Shaping a minibinder against an LprI family protein

The target is a protein of the LprI lysozyme inhibitor family, from Qipengyuania.

Target sequence: MKKLSLVIAASALLFGHSAFAKDGVESIFADEQLSVGQQYSQAADYCANDAYPNEFNCAQALSKRAEAQLAMAVRKYEQVAMLVSNEENSKCSADADVEGSPQCNGADIVTDLMESQRAWELYRSHHCSLEARNSLGGWGASANYWLCNARLIGNRLRNLQAIFRFYETQFEVQ

The starting design is an 82-residue helical minibinder: MMTAHLLLGRKILEEAKSEDEEDKKKALEKAGSNMVIFLFQNYGSEDDADELVDEIKDIADNPEDVDDAIEELLEIIEDLLS

Here is the predicted structure of the unmutated complex.
Amino acid sequence: MKKLSLVIAASALLFGHSAFAKDGVESIFADEQLSVGQQYSQAADYCANDAYPNEFNCAQALSKRAEAQLAMAVRKYEQVAMLVSNEENSKCSADADVEGSPQCNGADIVTDLMESQRAWELYRSHHCSLEARNSLGGWGASANYWLCNARLIGNRLRNLQAIFRFYETQFEVQ
Amino acid sequence: MMTAHLLLGRKILEEAKSEDEEDKKKALEKAGSNMVIFLFQNYGSEDDADELVDEIKDIADNPEDVDDAIEELLEIIEDLLS
């Protein structure tokens, strides 16, 4: 018991490493009062207060974090969407004759998720190119592109979370 | 594939060949930044793309020979377009 408690405490202290490297950004993401959209917006502002090369490195890291979080969220919501689609299809097959409805009009939620995500990624790519044009040139343009990407991902994550919160409570997806 | 940033980088470097050293250094930064945007747009944060981002930064930042750096970036651009 004492050894296990000591090991847990030591492990927690060692995991504070990322706070030393980017303590401003890590504090933002540790703030549970902020929505994911607010977290990425504030972290992007933090990166933008610096200059090359720190701004560039900060923006790149933030964009990579955002991409990873979005990829994980989309994979999870695709699984939830598949459960919703299966449940709706089973009800359609069971109720087709009873309702007098020859077709089940359920929009395929999996298709809607994936097509909306594809369209959103096209929008993001062009929008962030448009924002990057506002820089004075040089390395500031790529930093601005990454910060734009991170802000838009934060907003997309917030929107997806709002949409799928309802379905997650129905299916207890981990 | 979204190629606009890569093609802009190529144009910047080609036009810079007739410029003085200071303007060539500016062109390397501008082209390098556009190449980095192109890589992220099309490949995201894949390991190979991140390695190439580092290579582009190394070529474009404080080059020993600005004309060699211009040709090195142009070679990378042509490889990416092929």

The site is mostly helical. It includes the target's aromatic F56, Y145 and W146, polar residues such as S63, K64, E67, S125 and S129, and a loop from L136 to G138 that leads into W139, A141 and S142.

All structures and binding effects here are computed rather than measured, so they may be mistaken. Each round makes one or more replacements in the template, meaning the best binder so far.

1. How would binding shift if the binder took on M2N? It would probably stay about the same. M2 rests against the target's S125, while asparagine only grazes S125 and H126, and the binder's Q41 gains a hydrogen bond to S125. The methionine contact seems to matter little, or to be easily offset. The template is unchanged.

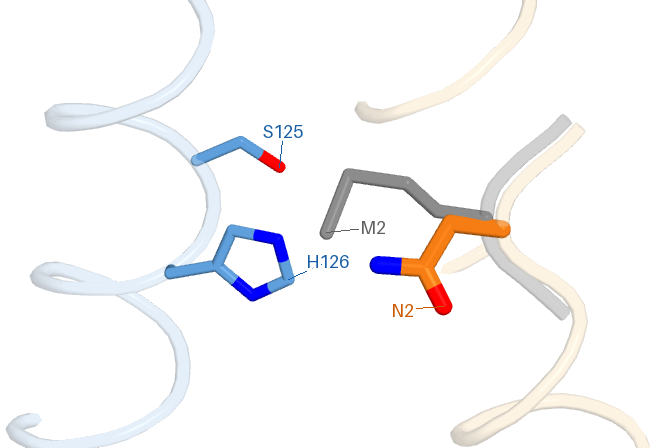
M2N beside the target's S125 and H126, with the old side chain in gray, the new one in orange and target residues in blue. Here and below, any dashes link polar atoms that lie close in one sampled model; the description keeps to bonds found in a majority of the models.

2. How does binding move, if at all, with A4S, L8E and V53I? It is predicted to move upward. Positions 4 and 8, in the first helix, make no lasting target contact before or after. In the third helix, V53 leans on the target's F56, whereas isoleucine lightly brushes F56, Q60 and W146. These contacts do not explain the gain, and no single replacement can claim it. All three enter the template.

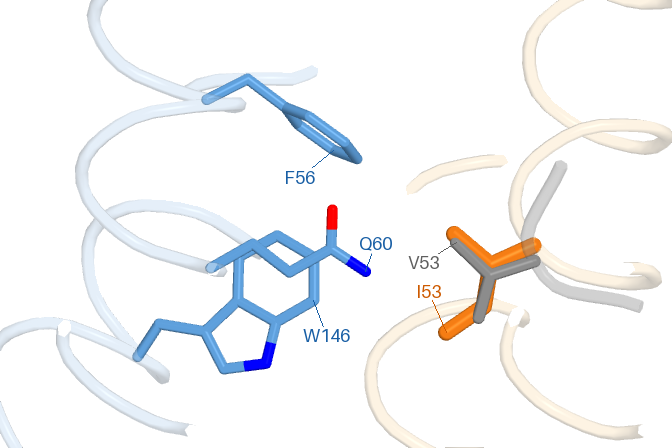
V53I with the target's F56, Q60 and W146.

3. How does F40S alter the interaction? The interaction is enhanced in the model. F40, in the second helix, lies against the target's E67, Y145 and W146. Serine still touches both aromatics and adds a hydrogen bond to W146. The binder's S45 now hydrogen bonds to E67, and its E29 gains contact with G138 and a bond to the W139 backbone. Removing the ring may let the binder settle closer and free E67 for a polar partner. F40S is kept.

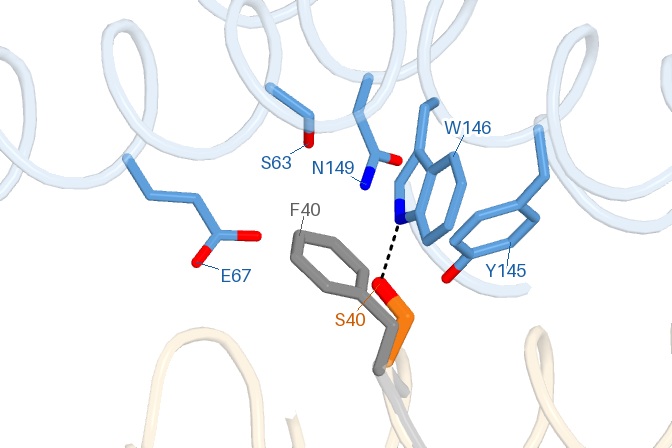
F40S among the target's S63, E67, Y145, W146 and N149.

4. Does binding get worse or better with G32I? Much worse, most likely. G32, in the second helix, only skims the target's W139. Isoleucine presses against it, but the binder's E29 and K30 lose contacts along the stretch from G137 to W139. Glycine probably leaves room for the tryptophan, so what looks like added packing may be an obstruction. G32 stays.

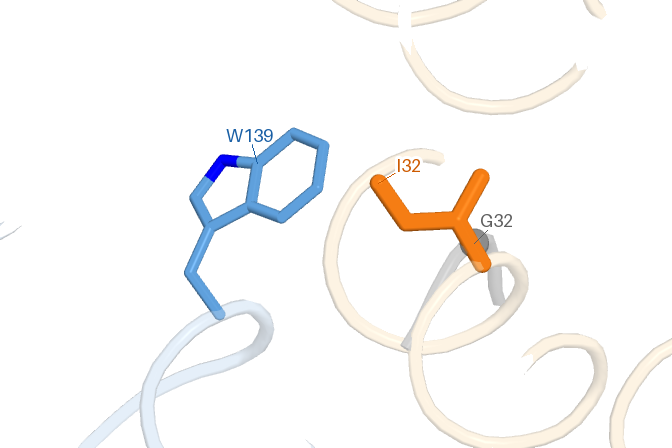
G32I next to the target's W139.

5. What is the expected outcome of Q41V relative to the template? Binding is likely impaired. Q41 reaches from the second helix to hydrogen bond with the target's S129 and the backbone of S125, while lying against Y145. Short, nonpolar valine keeps only the Y145 contact, and the binder's M2 also comes off S125. The glutamine's reach and amide group appear to matter, and it remains.

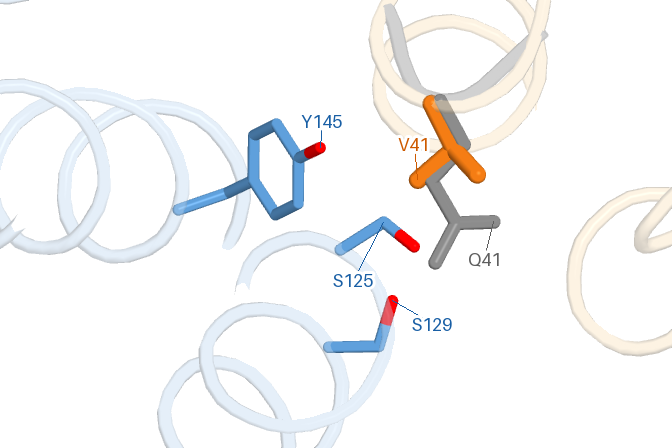
Q41V with the target's S125, S129 and Y145, the old binder laid onto the new pose.

6. What would happen to binding if the binder took on V36I and K57R? It would probably hold level. Position 36 keeps the target's W146 but trades S142 for F56 and W139. Arginine at 57 keeps F56, leaves W139, and hydrogen bonds to the target's Y52 and N57. Meanwhile the binder's E29 loses its G138 contact and its bond to W139. Gains and losses may cancel, and neither replacement is adopted.

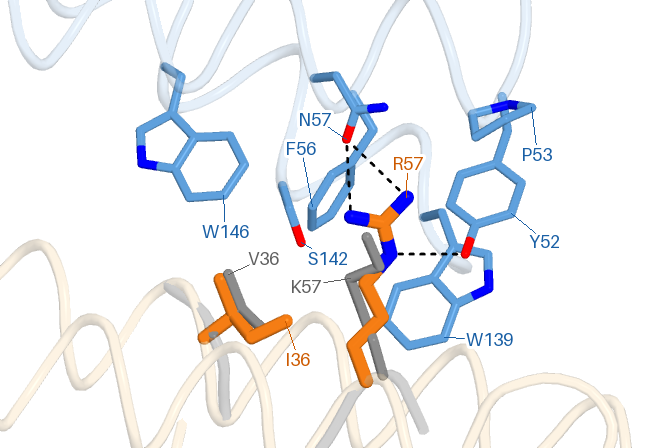
V36I and K57R with the target's Y52, F56, N57, W139, S142 and W146.

7. Which way, if any, does binding shift with K30R, V36I and D61K? The predicted shift is downward. Arginine at 30 touches the target's G137 as lysine did, and I36 adds F56 and W139 to valine's contacts. The binder's loop residue D61 nestles against Y52 and W139 and hydrogen bonds to both, whereas lysine holds on to neither. The binder's E29 and S33 also lose contacts around W139. D61K is a plausible culprit, though it is not tested alone. The template stands.

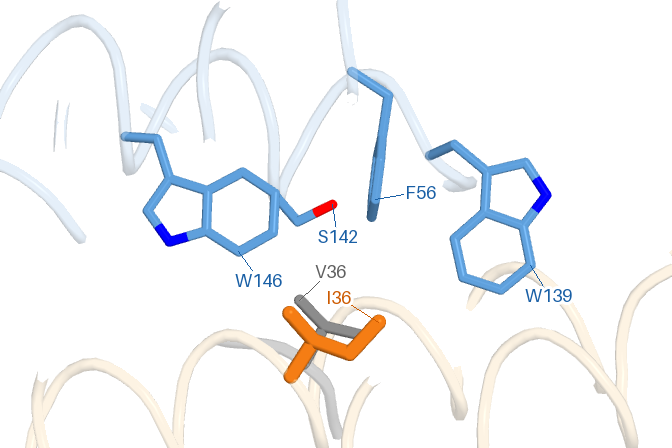
V36I with the target's F56, W139, S142 and W146.

8. What do H5K, E29K and I37L do to the interaction? The computed interaction is greatly diminished. Lysine at 5 gives up histidine's hydrogen bond to the target's S129 and brings a positive charge near the target's R133, which may repel it. K29 hardly reaches G138 and W139, and L37 keeps S142 and Y145 but loses A141. With several patches loosening together, the blame cannot be divided. All three are dropped.

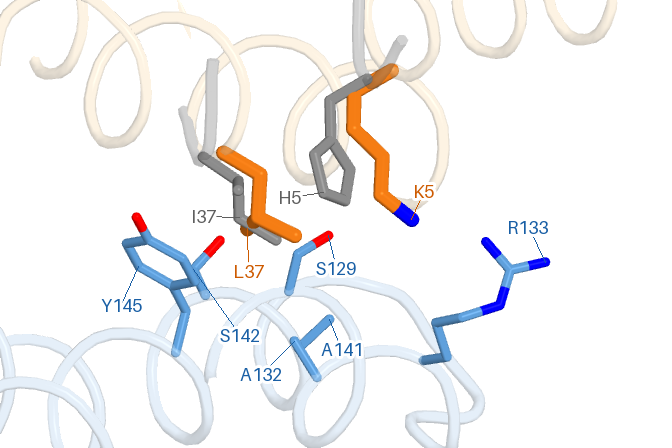
H5K and I37L with the target's S129, R133, A141, S142 and Y145.

9. Is binding better or worse with E29D, S40P and I53L? Far worse, by prediction. The variant has no reliable placement on the target, so its contacts cannot be read. Proline lacks the hydroxyl that S40 offers the target's W146 and tends to disrupt helices. That makes it a suspect, although the other two replacements may contribute. None is kept.

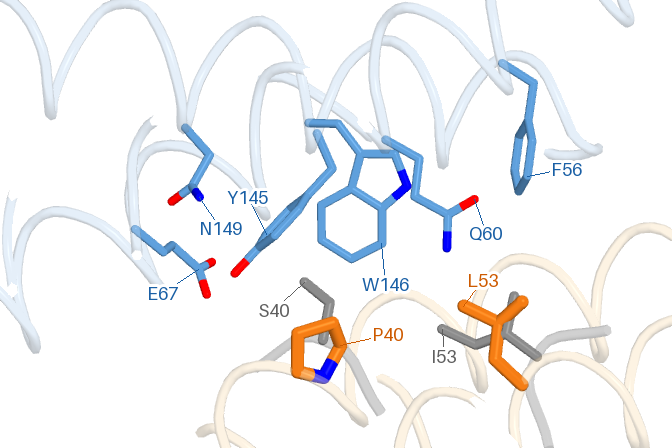
S40P and I53L with the target's F56, Q60, Y145 and W146.

10. How should G32F and S33Y compare with the template? Binding is expected to be severely impaired. S33, in the second helix, hydrogen bonds to the backbone of the target's G138 and S142, and to the S142 side chain. Tyrosine loses these bonds and lies against A132 and A141, while F32 meets F56 and W139. The binder's E29 and K30 lose the same contacts as with G32I. A new salt bridge from the binder's D47 to the target's K64 seems too little to offset the crowding. Both are discarded.

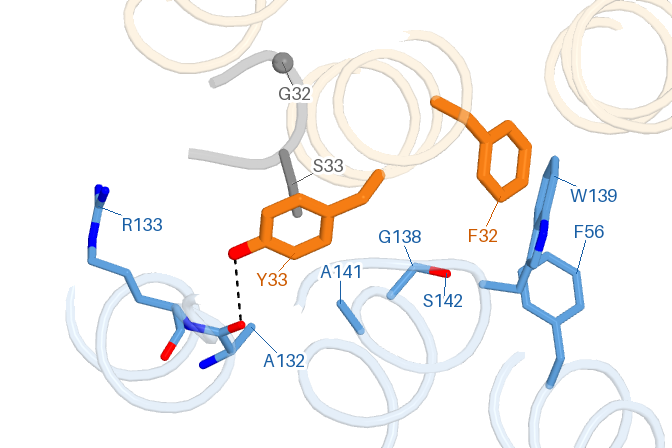
G32F and S33Y with the target's F56, A132, G138, W139, A141 and S142.

11. How would binding respond to K30S and I37Q? It would likely weaken. Serine at 30 turns a simple contact with the target's G137 into a hydrogen bond to its backbone. I37 covers A141, S142 and Y145, but glutamine retains only Y145, and the binder's V36 slips off S142. A polar side chain may suit this largely nonpolar patch poorly, though the pair is not separated. The template stays.

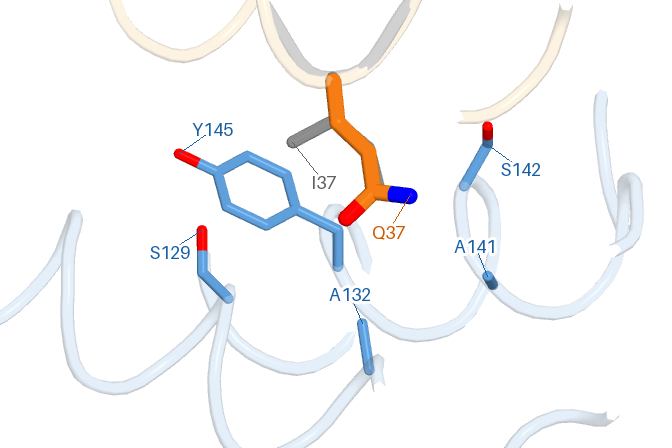
I37Q with the target's A141, S142 and Y145.

12. Does binding shift with S45H and E46T, and if so, how? It shifts upward in the prediction. S45, in the loop after the second helix, touches the target's K64 and hydrogen bonds to E67. Histidine bonds to S63 instead and spreads across S63, K64, E67 and W146, plausibly because its ring offers both surface and polarity. Position 46 has no lasting target contact either way, and the binder's E29 loses its bond to W139. The contacts point to H45 without isolating it, and both replacements join the template.

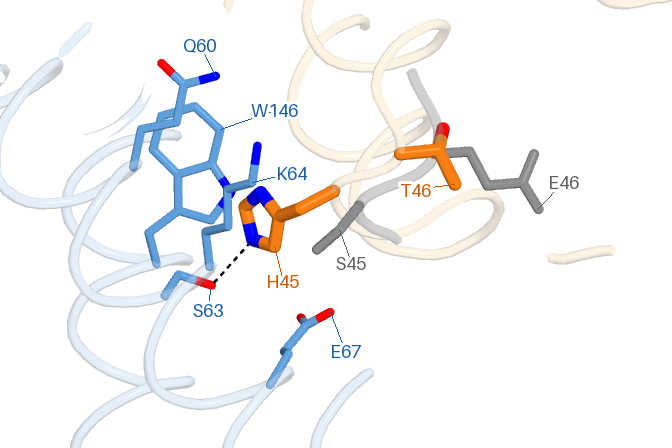
S45H and E46T with the target's S63, K64, E67 and W146.

13. How does E29T affect the interaction? It leaves the modelled interaction essentially unaltered. Threonine rests on the target's W139 just as glutamate does, suggesting that this contact needs neither a long side chain nor a negative charge. The template retains E29.

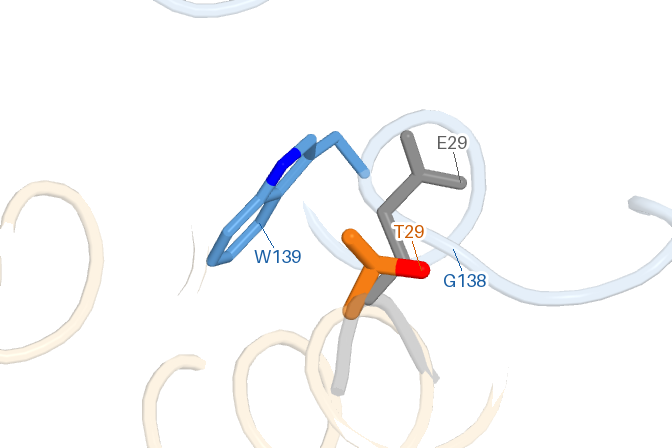
E29T beside the target's G138 and W139.

14. Do V36L, S40N and Q41L make binding worse or better? Much worse, in all likelihood. L36 moves from the target's S142 and W146 to F56 and W139. N40 stays against Y145 but lacks serine's hydrogen bond to W146. L41 merely touches S125, giving up Y145 and the bonds to S125 and S129. The second helix thus loses much of its anchoring, consistent with Q41V, and the set is left behind.

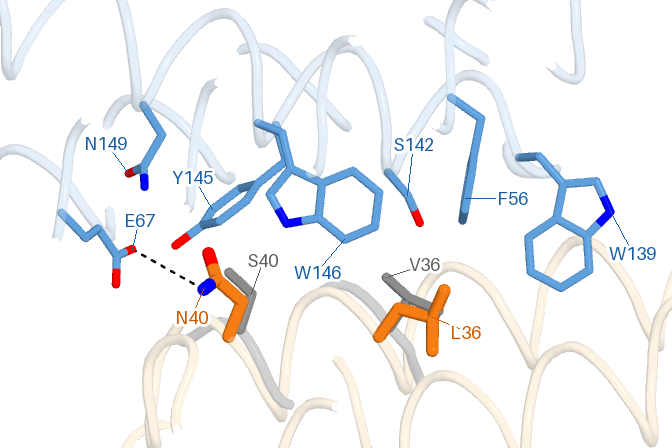
V36L and S40N with the target's F56, W139, S142, Y145 and W146.

15. Where are S33L and Q41L expected to stand against the template? Likely far below it. Leucine at 33 contacts the target's A141 and S142 but cannot replace serine's hydroxyl, and L41 again only touches S125. The binder's M2, H5 and K30 lose contacts too. Two hydrogen-bonding positions turn nonpolar at once, so the cost of each is unknown. Neither replacement is carried forward.

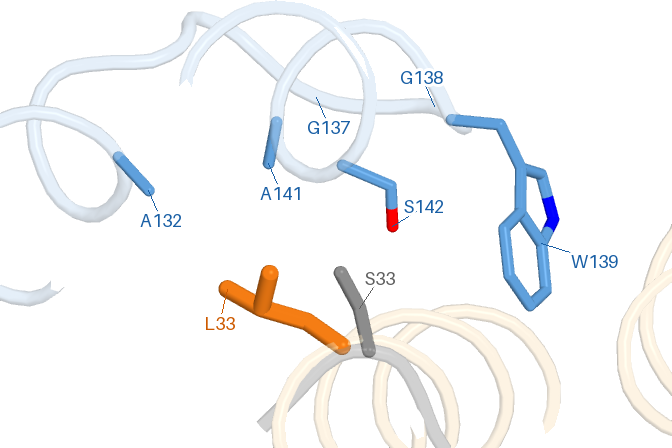
S33L with the target's G138, W139, A141 and S142.

16. How would binding change with K30W and D58N? It would probably change very little. Tryptophan extends position 30 from the target's G137 to L136 and G138, and the binder's E29 regains its bond to the W139 backbone. Position 58 has no stable target contact in either form. Covering more of this loop brings no evident benefit, and the template is unchanged.

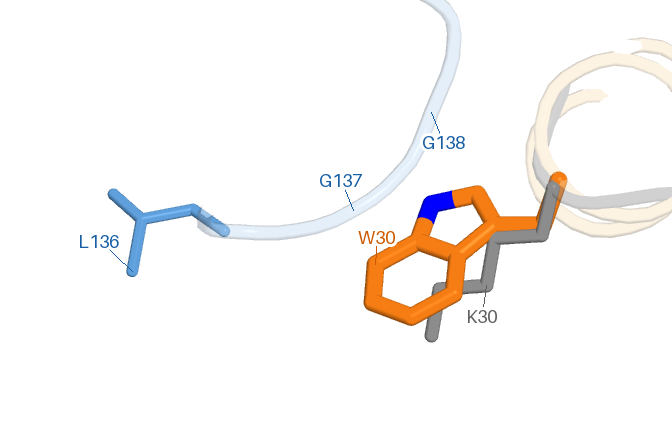
K30W against the target's L136, G137 and G138.

17. How do S33I and A60M alter the interaction? The predicted interaction is sharply diminished. I33 touches the target's G137, G138, W139 and A141 but makes none of serine's hydrogen bonds, while M60 sits on W139 as alanine did. The binder's V36 and I37 both leave S142, and I37 also leaves A141, as though the helix were being pried away. This fits the other bulky residues at 33, though each came with a second replacement. Both are set aside.

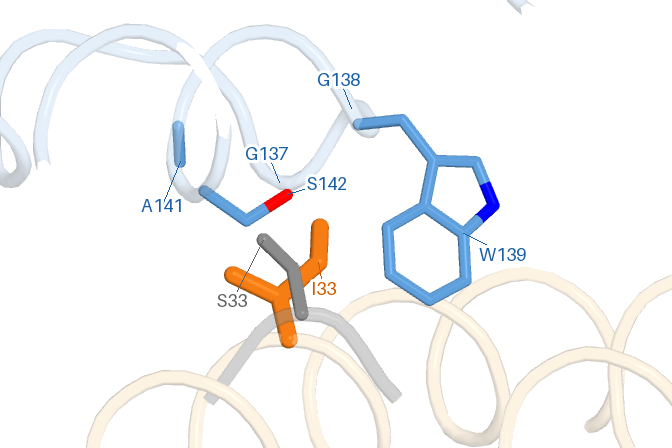
S33I with the target's G137, G138, W139, A141 and S142.

The best design is the template from round 12, which carries A4S, L8E, F40S, S45H, E46T and V53I. Its interface is modelled with confidence, and it is predicted to bind far better than the starting design.

Final sequence: MMTSHLLEGRKILEEAKSEDEEDKKKALEKAGSNMVIFLSQNYGHTDDADELIDEIKDIADNPEDVDDAIEELLEIIEDLLS

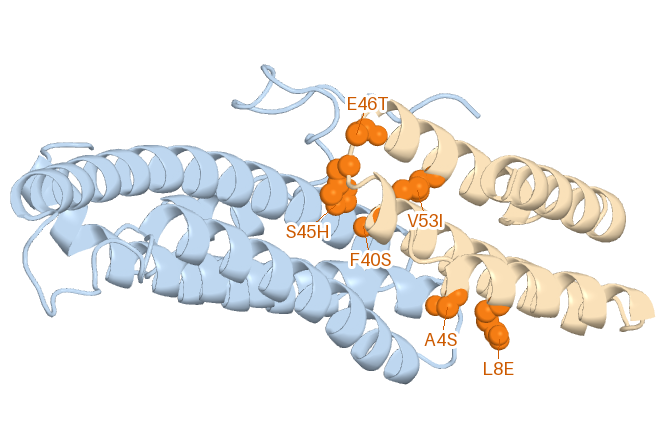
The whole final complex, with the target in pale blue, the binder in pale orange and side chains that differ from the start as orange spheres.

What does this target want from a binder? The predictions favor a close-fitting second helix, with glycine at 32 beside the target's W139 and serine at 33 bonding to G138 and S142. They favor branched nonpolar residues at 36 and 37, over S142, W146, A141 and Y145. Serine is preferred to phenylalanine at 40, where it bonds to W146, and glutamine at 41 links S125 and S129.

Around that helix, the favored design puts the binder's H45 against the target's S63, K64 and E67, and pairs its D50 with K64. The binder's H5 bonds to S129, I53 and K57 rest on F56, and D61 bonds to Y52 and W139. Binder positions 2, 29 and 30 appear to allow some variation.

The predictions argue most directly against bulk at 32 and loss of the amide at 41. From combined replacements, they also caution against large residues at 33, proline at 40, a polar residue at 37 and lysine at 5 or 61. Above all, they disfavor extra nonpolar contact that comes at the cost of a snug fit and its hydrogen bonds.